The target is the bacterial ribosomal protein S18 acetylase RimI.

Target sequence: MDGVRLRAMTVDDAAPLSEAFARIGWHKPVELYQRYLAETSTGVRVCVVAEVAGELAGYVTLLWTSDYPPFREAGVPEVCDLNVLPHLRRRGVGAALLGAVEDAAGRRGGTVGLGVGLHPGYGAAQRLYTARGYLPDGRGAVRDHRPVAEGATVPLDDDTCLMLTRALGAHHP

Starting binder sequence: MSEEKFEKNLIKKITFLKKMEEALEKAIKKNADPKIIKEYEEIVAMIEENIPKFIDAYLKGDEEFLQDHELDDIFD

Structure prediction before any mutation:
Amino acid sequence: MDGVRLRAMTVDDAAPLSEAFARIGWHKPVELYQRYLAETSTGVRVCVVAEVAGELAGYVTLLWTSDYPPFREAGVPEVCDLNVLPHLRRRGVGAALLGAVEDAAGRRGGTVGLGVGLHPGYGAAQRLYTARGYLPDGRGAVRDHRPVAEGATVPLDDDTCLMLTRALGAHHP
Amino acid sequence: MSEEKFEKNLIKKITFLKKMEEALEKAIKKNADPKIIKEYEEIVAMIEENIPKFIDAYLKGDEEFLQDHELDDIFD
């Protein structure tokens, strides 16, 4: 976490974020971030950017009203779109970003949630979340905000995930 | 919310709206993908709807609404 600077996402971040992820082959169009900023302006989302040595390193959002019905009905805000540029991974950027939105969530309630993918690319994220005290919500795998039925076949892409929650205010040594 | 902080936030919202209206106009002129045009239409609509509510909240002293609808509020 040393050298990681956190700040609110601003309108001027949309193009640089889009370009940074495009260089590694990820489709993150400018209008995605512009929607996030409109949602921030209307009080539905919080967006945090991380920098390392003045370079954009990643971002995260917190969605106050989740599209996943169990979280929405329980008033559990959802951490969304936690992304760290690969060349800046393993510097505590992901943990710093996650901590910022956990702090924001904790000012309004006692629980935060997220979905984590199941393919090997999410291995580091799974380890991060479990080390921070996230636990499965007990509803199994989810796709399109709906439980995956026993015996179903689904792609192990970025949209099939396990939903986790964490109690806020807990001490984490 | 102070008058100065309210005015700064309102200017940010109006400036952002103007930028998004320009992006929408450019997308239409270029015959961009209909999904992109719809995205900007929704972005513009969101901001347009919020601005009068933000002004009304200030005039009524609705501090909870004002705090929840600040652009850049997480670190203030």

All structures and binding outcomes here are computed predictions, with no experimental measurements behind them.

## Mutant 1: D73S

Binder D73 lies in the loop after helix 3 and has no lasting contact with the target. D73S ranks better and joins the parent sequence, the best design so far, on which each new mutant is built. Serine finds no steady partner either. The edit removes a negative charge from an acidic tail, but the contacts do not explain the gain.

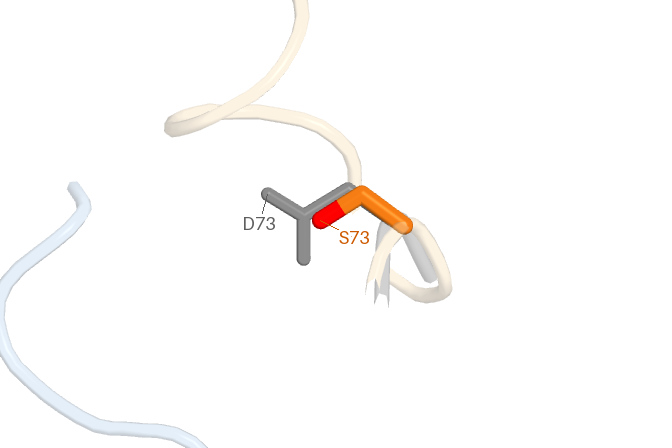
D73S, with the old side chain in gray and the new in orange; target residues, blue in close-ups, are too distant to appear here. The close-ups each come from a single predicted structure, whose polar contacts are dashed; the text goes by what most predictions agree on, which may be fewer bonds.

## Mutant 2: I74V

In the same loop, binder I74 rests against V46 on a target strand. I74V is predicted to be tolerated, with no clear gain, so the parent sequence keeps isoleucine. Valine still reaches target V46, suggesting that this contact can spare a carbon.

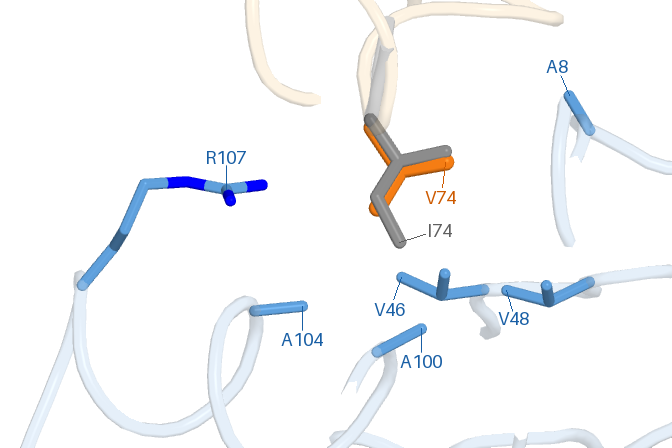
I74V among target A8, V46, V48, A100, A104 and R107.

## Mutant 3: I36R, D72S, F75G

Binder I36 in helix 2 grazes target E31. In the loop, D72 grazes target A8, while F75 lies against target L6, R7, A8 and V48. The mutant ranks far worse and is dropped.

R36 gains a salt bridge to target E31, but S72 and G75 only skim the surface, and binder I74 leaves target V46. Replacing a large ring with flexible glycine may loosen the tail, although no single edit can be blamed.

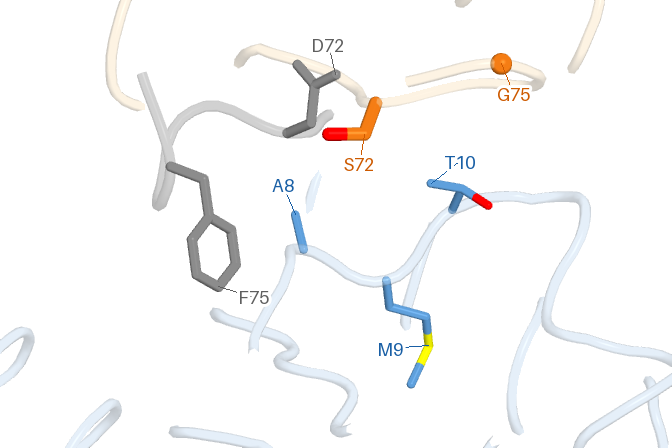
F75G and D72S near target A8, M9 and T10, with the old binder overlaid on the new pose.

## Mutant 4: Y40F, E42D, M46R

These edits lie in binder helix 2. Y40 touches target E31 and hydrogen-bonds to Q34, E42 forms a salt bridge with target R35, and M46 covers target R35, A38 and E39. The predicted effect is strongly negative, and the parent sequence stands.

F40 meets target Q34 but lacks the hydroxyl for the bond, the shorter D42 loses the salt bridge, and R46 hardly reaches the target. The binder shifts, rearranging its helix 1 contacts. Losing several helix 2 interactions together probably unseats it.

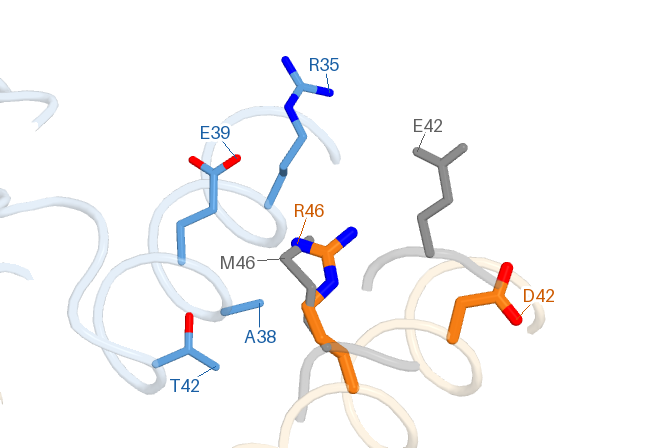
M46R and E42D beside target R35, A38, E39 and T42.

## Mutant 5: M46Y, N50S, I74V

Binder M46 spans target R35, A38 and E39. N50, a turn further along, meets target T42, and loop residue I74 meets target V46. The combination is predicted to be highly damaging and is not kept.

Y46 exchanges target E39 for T42, S50 still touches T42, and V74 only brushes target A100, A104 and R107. Since I74V alone is tolerated, suspicion falls on the helix 2 edits, perhaps because a rigid ring fits less readily than methionine.

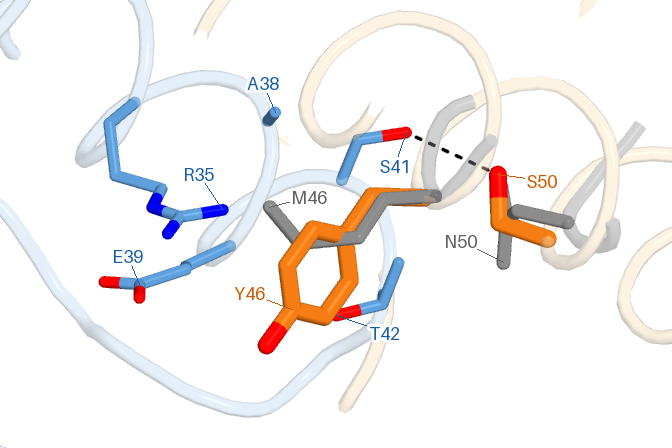
M46Y and N50S with target R35, A38, E39, S41 and T42.

## Mutant 6: F16Y, E39S, N50A

Binder F16 in helix 1 sits on a nonpolar patch of target V11, L37 and A38. In helix 2, binder E39 touches target E31 and pairs with R35, while N50 meets target T42. This mutant ranks much worse and is set aside.

Y16 keeps the patch and adds a hydrogen bond to the backbone of target Q34. S39 offers target R35 a hydrogen bond in place of the salt bridge, and A50 stays on target T42. The lost charge pair, or the cost of burying a hydroxyl, may outweigh the new bonds.

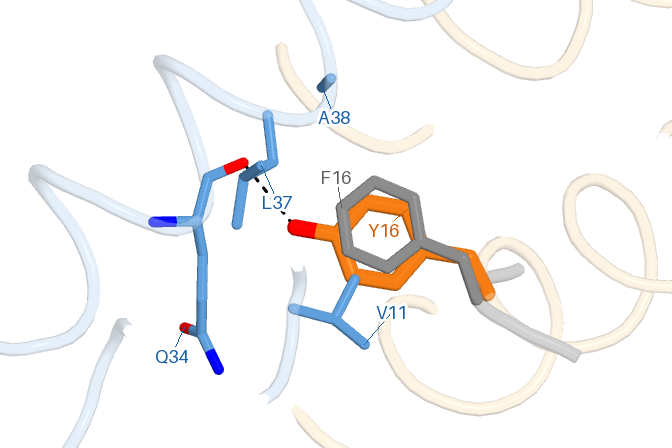
F16Y against target V11, Q34, L37 and A38.

## Mutant 7: I47L

Binder I47 in helix 2 contacts the small methyl side chain of target A38. The predicted effect of I47L is neutral, and isoleucine stays. Leucine makes the same contact, so the position of the branch seems to matter little.

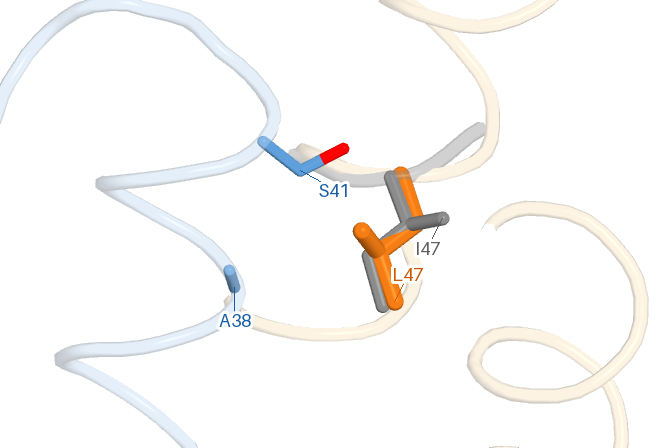
I47L next to target A38 and S41.

## Mutant 8: F16Y, E42F, L71T

Binder F16 covers target V11, L37 and A38, E42 pairs with target R35, and loop residue L71 leans on target S41. Together the edits are predicted to be very damaging, and none is retained.

Y16 again keeps its patch and bonds to the backbone of target Q34. F42 lies against target R35 without a charge pair, and T71 scarcely reaches target T40 and S41. Both mutants containing F16Y fall sharply, which makes the hydroxyl suspect, although it is never tested alone.

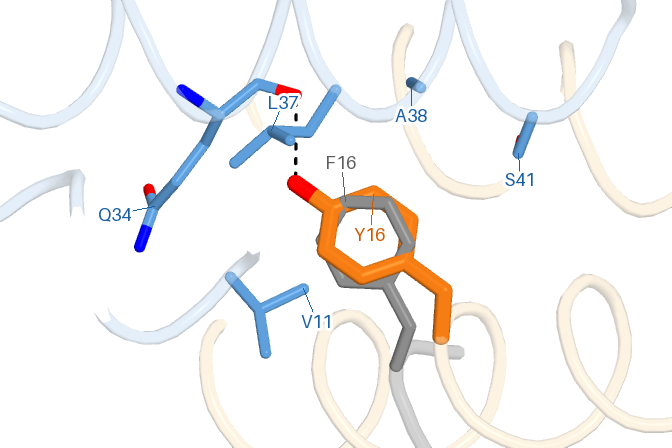
F16Y with target V11, Q34, L37, A38 and S41.

## Mutant 9: E42L, H69N, F75Y

Binder E42 pairs with target R35. H69 in helix 3 touches target T42 and G43 and hydrogen-bonds to the T42 backbone, while F75 covers target L6, R7, A8 and V48. The mutant ranks about level with the parent sequence, which is retained.

N69 keeps only its packing against target T42, L42 and Y75 have no stable partners, and binder I74 leaves target V46. The contacts do not explain why so much loss costs so little. They also caution against attributing mutant 3 simply to lost F75 packing.

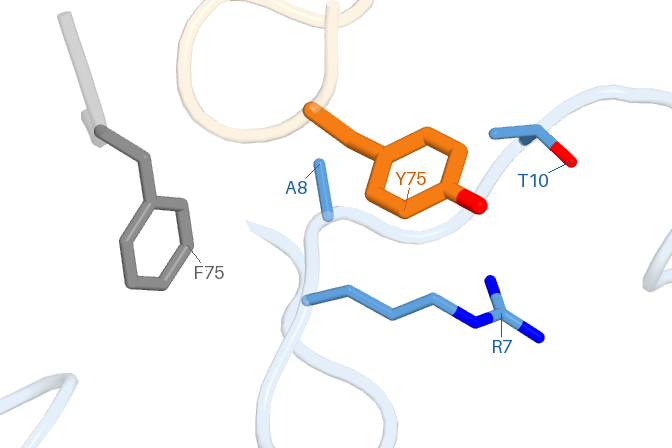
F75Y near target R7, A8 and T10, with the old binder overlaid on the new pose.

## Mutant 10: E42I

This edit alone removes the binder glutamate that pairs with target R35. It is predicted to be tolerated but brings no gain and is not adopted. I42 rests against R35 instead, so either the salt bridge contributes little or nonpolar contact makes up for it.

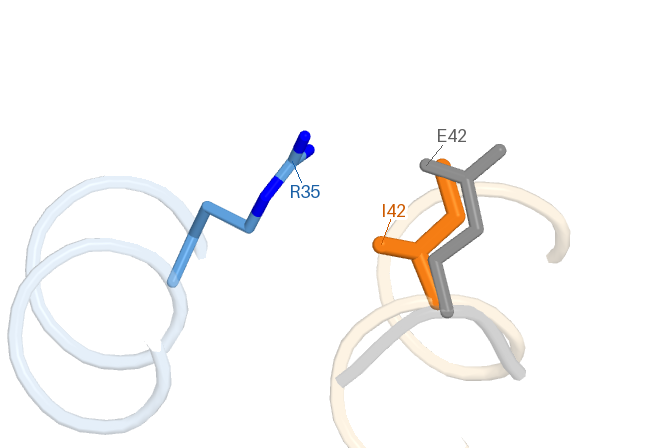
E42I beside target R35.

## Mutant 11: I47F, I74K

Binder I47 touches target A38, and I74 touches target V46. The pair of edits ranks far worse and is discarded. No reliable bound arrangement emerges, so the new contacts are unknown. Phenylalanine might crowd the helix contact, or lysine might bring a charge onto a nonpolar surface.

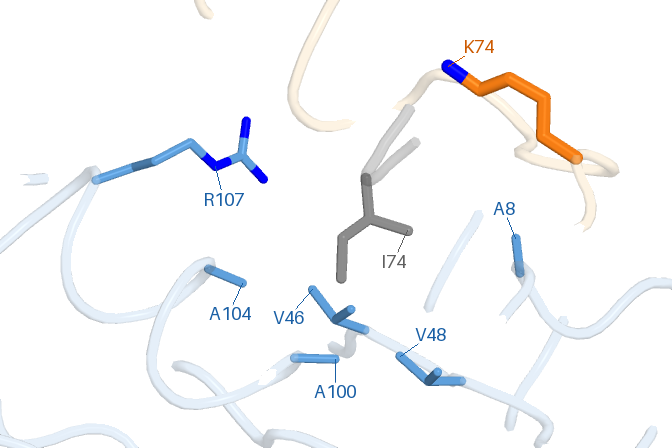
I74K near target V46, V48, A100, A104 and R107, with the mutant overlaid on the earlier design's pose.

## Mutant 12: I43V, I74F

Binder I43 in helix 2 lies against target Q34 and R35, and I74 against target V46. The predicted effect is sharply negative, so both isoleucines remain.

V43 touches target R35 and A38, giving up Q34. F74 spreads over target L6, R7, A8, V48 and A100, largely the site that binder F75 occupies in the parent sequence. Competition between the rings or a poorer fit of helix 2 could explain the drop.

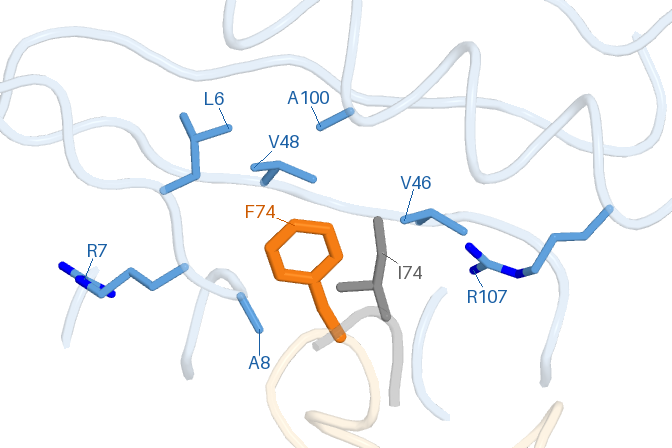
I74F among target L6, R7, A8, V46, V48, A100 and R107.

## Mutant 13: D68L, H69T, L71F

In binder helix 3, D68 forms a salt bridge with target R108, and H69 touches target G43 and T42, bonding to the latter's backbone. L71 in the loop meets target S41. The combination is predicted to be advantageous, and all three edits enter the parent sequence.

L68 settles against target G43 and W64, T69 against target S41 and T42, and F71 against target T40 and S41. The new packing appears to more than repay the lost polar interactions, although the credit belongs to the set.

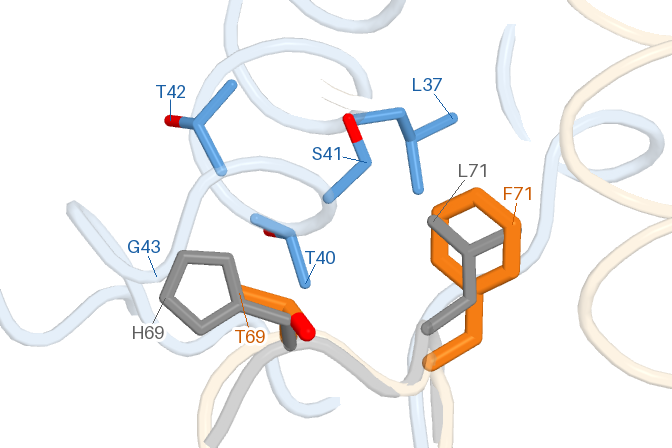
H69T and L71F with target L37, T40, S41, T42 and G43.

## Mutant 14: K13R, E49K, F71E

Binder K13 in helix 1 hydrogen-bonds to the backbone of target S41, E49 in helix 2 has no steady partner, and F71 touches target T40 and S41. The ranking hardly moves, and the parent sequence stays.

R13 preserves the bond, K49 remains free, and E71 makes only glancing contacts. Binder M46 trades target R35 for T42, and binder N50 loses a bond to the target S41 backbone. The ring at position 71 seems dispensable here, unless the other edits compensate.

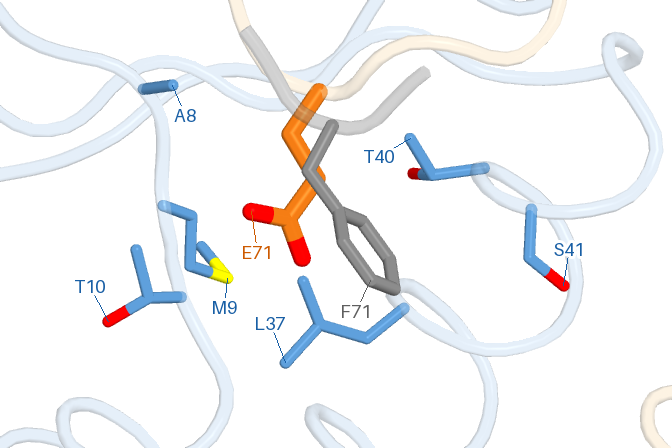
F71E near target A8, M9, T10, L37, T40 and S41.

## Mutant 15: I74V, D76N

Binder I74 contacts target V46, while the terminal D76 has no lasting contact. This mutant ranks better and becomes the parent sequence.

V74 now touches both target V46 and V48, and its backbone hydrogen-bonds to target R107. N76 brushes R107, and binder F71 reaches target L37. Since I74V is neutral in mutant 2, the gain probably depends on D76N or on the edits inherited from mutant 13, which may let the tail settle more closely.

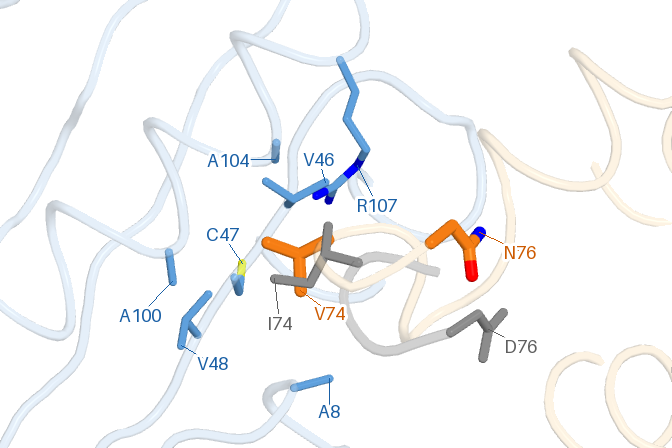
I74V and D76N with target V46, V48, A100, A104 and R107.

## Mutant 16: M20L, F71L

Binder M20 in helix 1 rests on target Q34, and F71 on target L37 and S41. These edits are predicted to be severely damaging and are left out.

L20 still meets target Q34, but L71 keeps only target S41, and binder F75 loses target A8. Binder K13 and N50 gain hydrogen bonds to S41, and binder F16 reaches Q34. Poorer loop packing or branching at position 20 may contribute, but mutant 14 tolerates losing the same ring, and the contacts do not account for so large a fall.

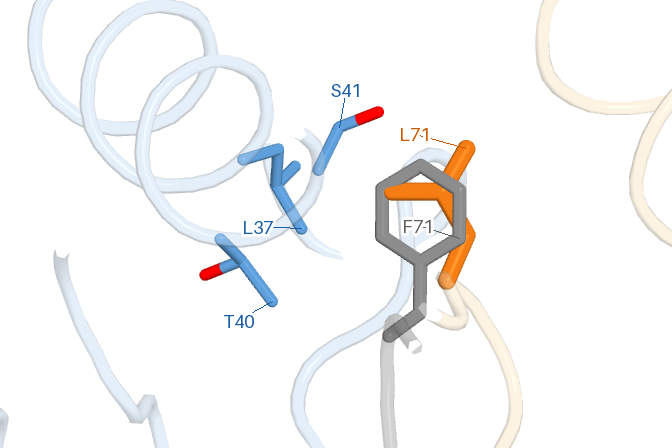
F71L beside target L37, T40 and S41.

## Mutant 17: K19E, L68R, F75Y

Binder K19 in helix 1 forms a salt bridge with target D12, L68 touches target G43 and W64, and F75 covers target L6, R7, A8 and V48. The predicted effect is negative, and the parent sequence is unchanged.

E19 loses the salt bridge. R68 lies against target G43 and R108, bringing two positive charges together. Y75 sits on target V48 and A100, while binder V74 loses its packing and its backbone bond. Both mismatched charges and a displaced tail are plausible causes.

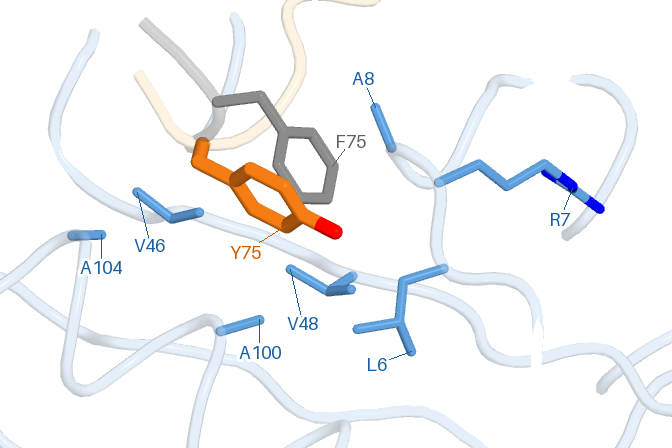
F75Y among target L6, R7, A8, V46, V48, A100 and A104.

## The resulting design

The best design is mutant 15, carrying D68L, H69T, L71F, D73S, I74V and D76N. It ranks far better than the starting binder, and its interface is predicted with confidence.

Final sequence: MSEEKFEKNLIKKITFLKKMEEALEKAIKKNADPKIIKEYEEIVAMIEENIPKFIDAYLKGDEEFLQLTEFDSVFN

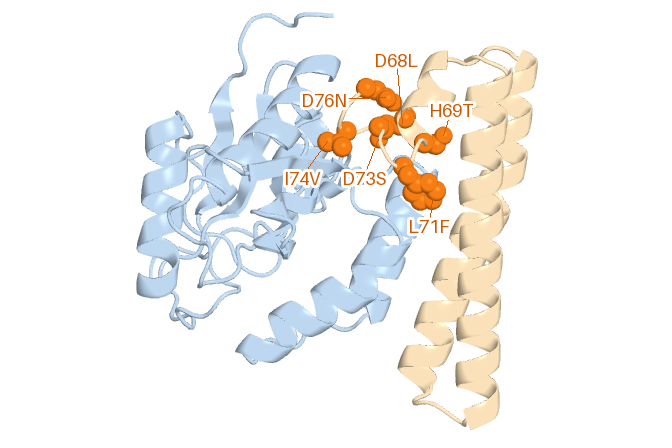
The whole final complex, with the target in pale blue, the binder in pale orange and side chains that differ from the start as orange spheres.

The predictions favor keeping the nonpolar face of binder helices 1 and 2, where F16, M20, I43, M46 and I47 meet the target helix around Q34, R35, L37 and A38. Around that face, binder K19 and E39 complement the charges of target D12 and R35, Y40 bonds to target Q34, and K13 and N50 bond to the target S41 backbone. Binder position 42 also accepts isoleucine, and position 47 leucine.

All the predicted gains come from binder helix 3 and the tail. The favored set has leucine at 68 against target W64, threonine at 69 against target S41 and T42, and phenylalanine at 71 against target L37. It continues with a compact aliphatic residue at 74 on target V46 and V48, phenylalanine at 75 on the target strands, and neutral polar residues at 73 and 76. The rings at 71 and 75 can each be replaced without cost in one combination, so neither appears essential.

The predictions disfavor combinations that put tyrosine at binder position 16, arginine or tyrosine at 46, lysine or phenylalanine at 74, glycine at 75, or like charges opposite target D12 and R108. Each of these warnings comes from mutants with several edits, so the individual costs remain uncertain.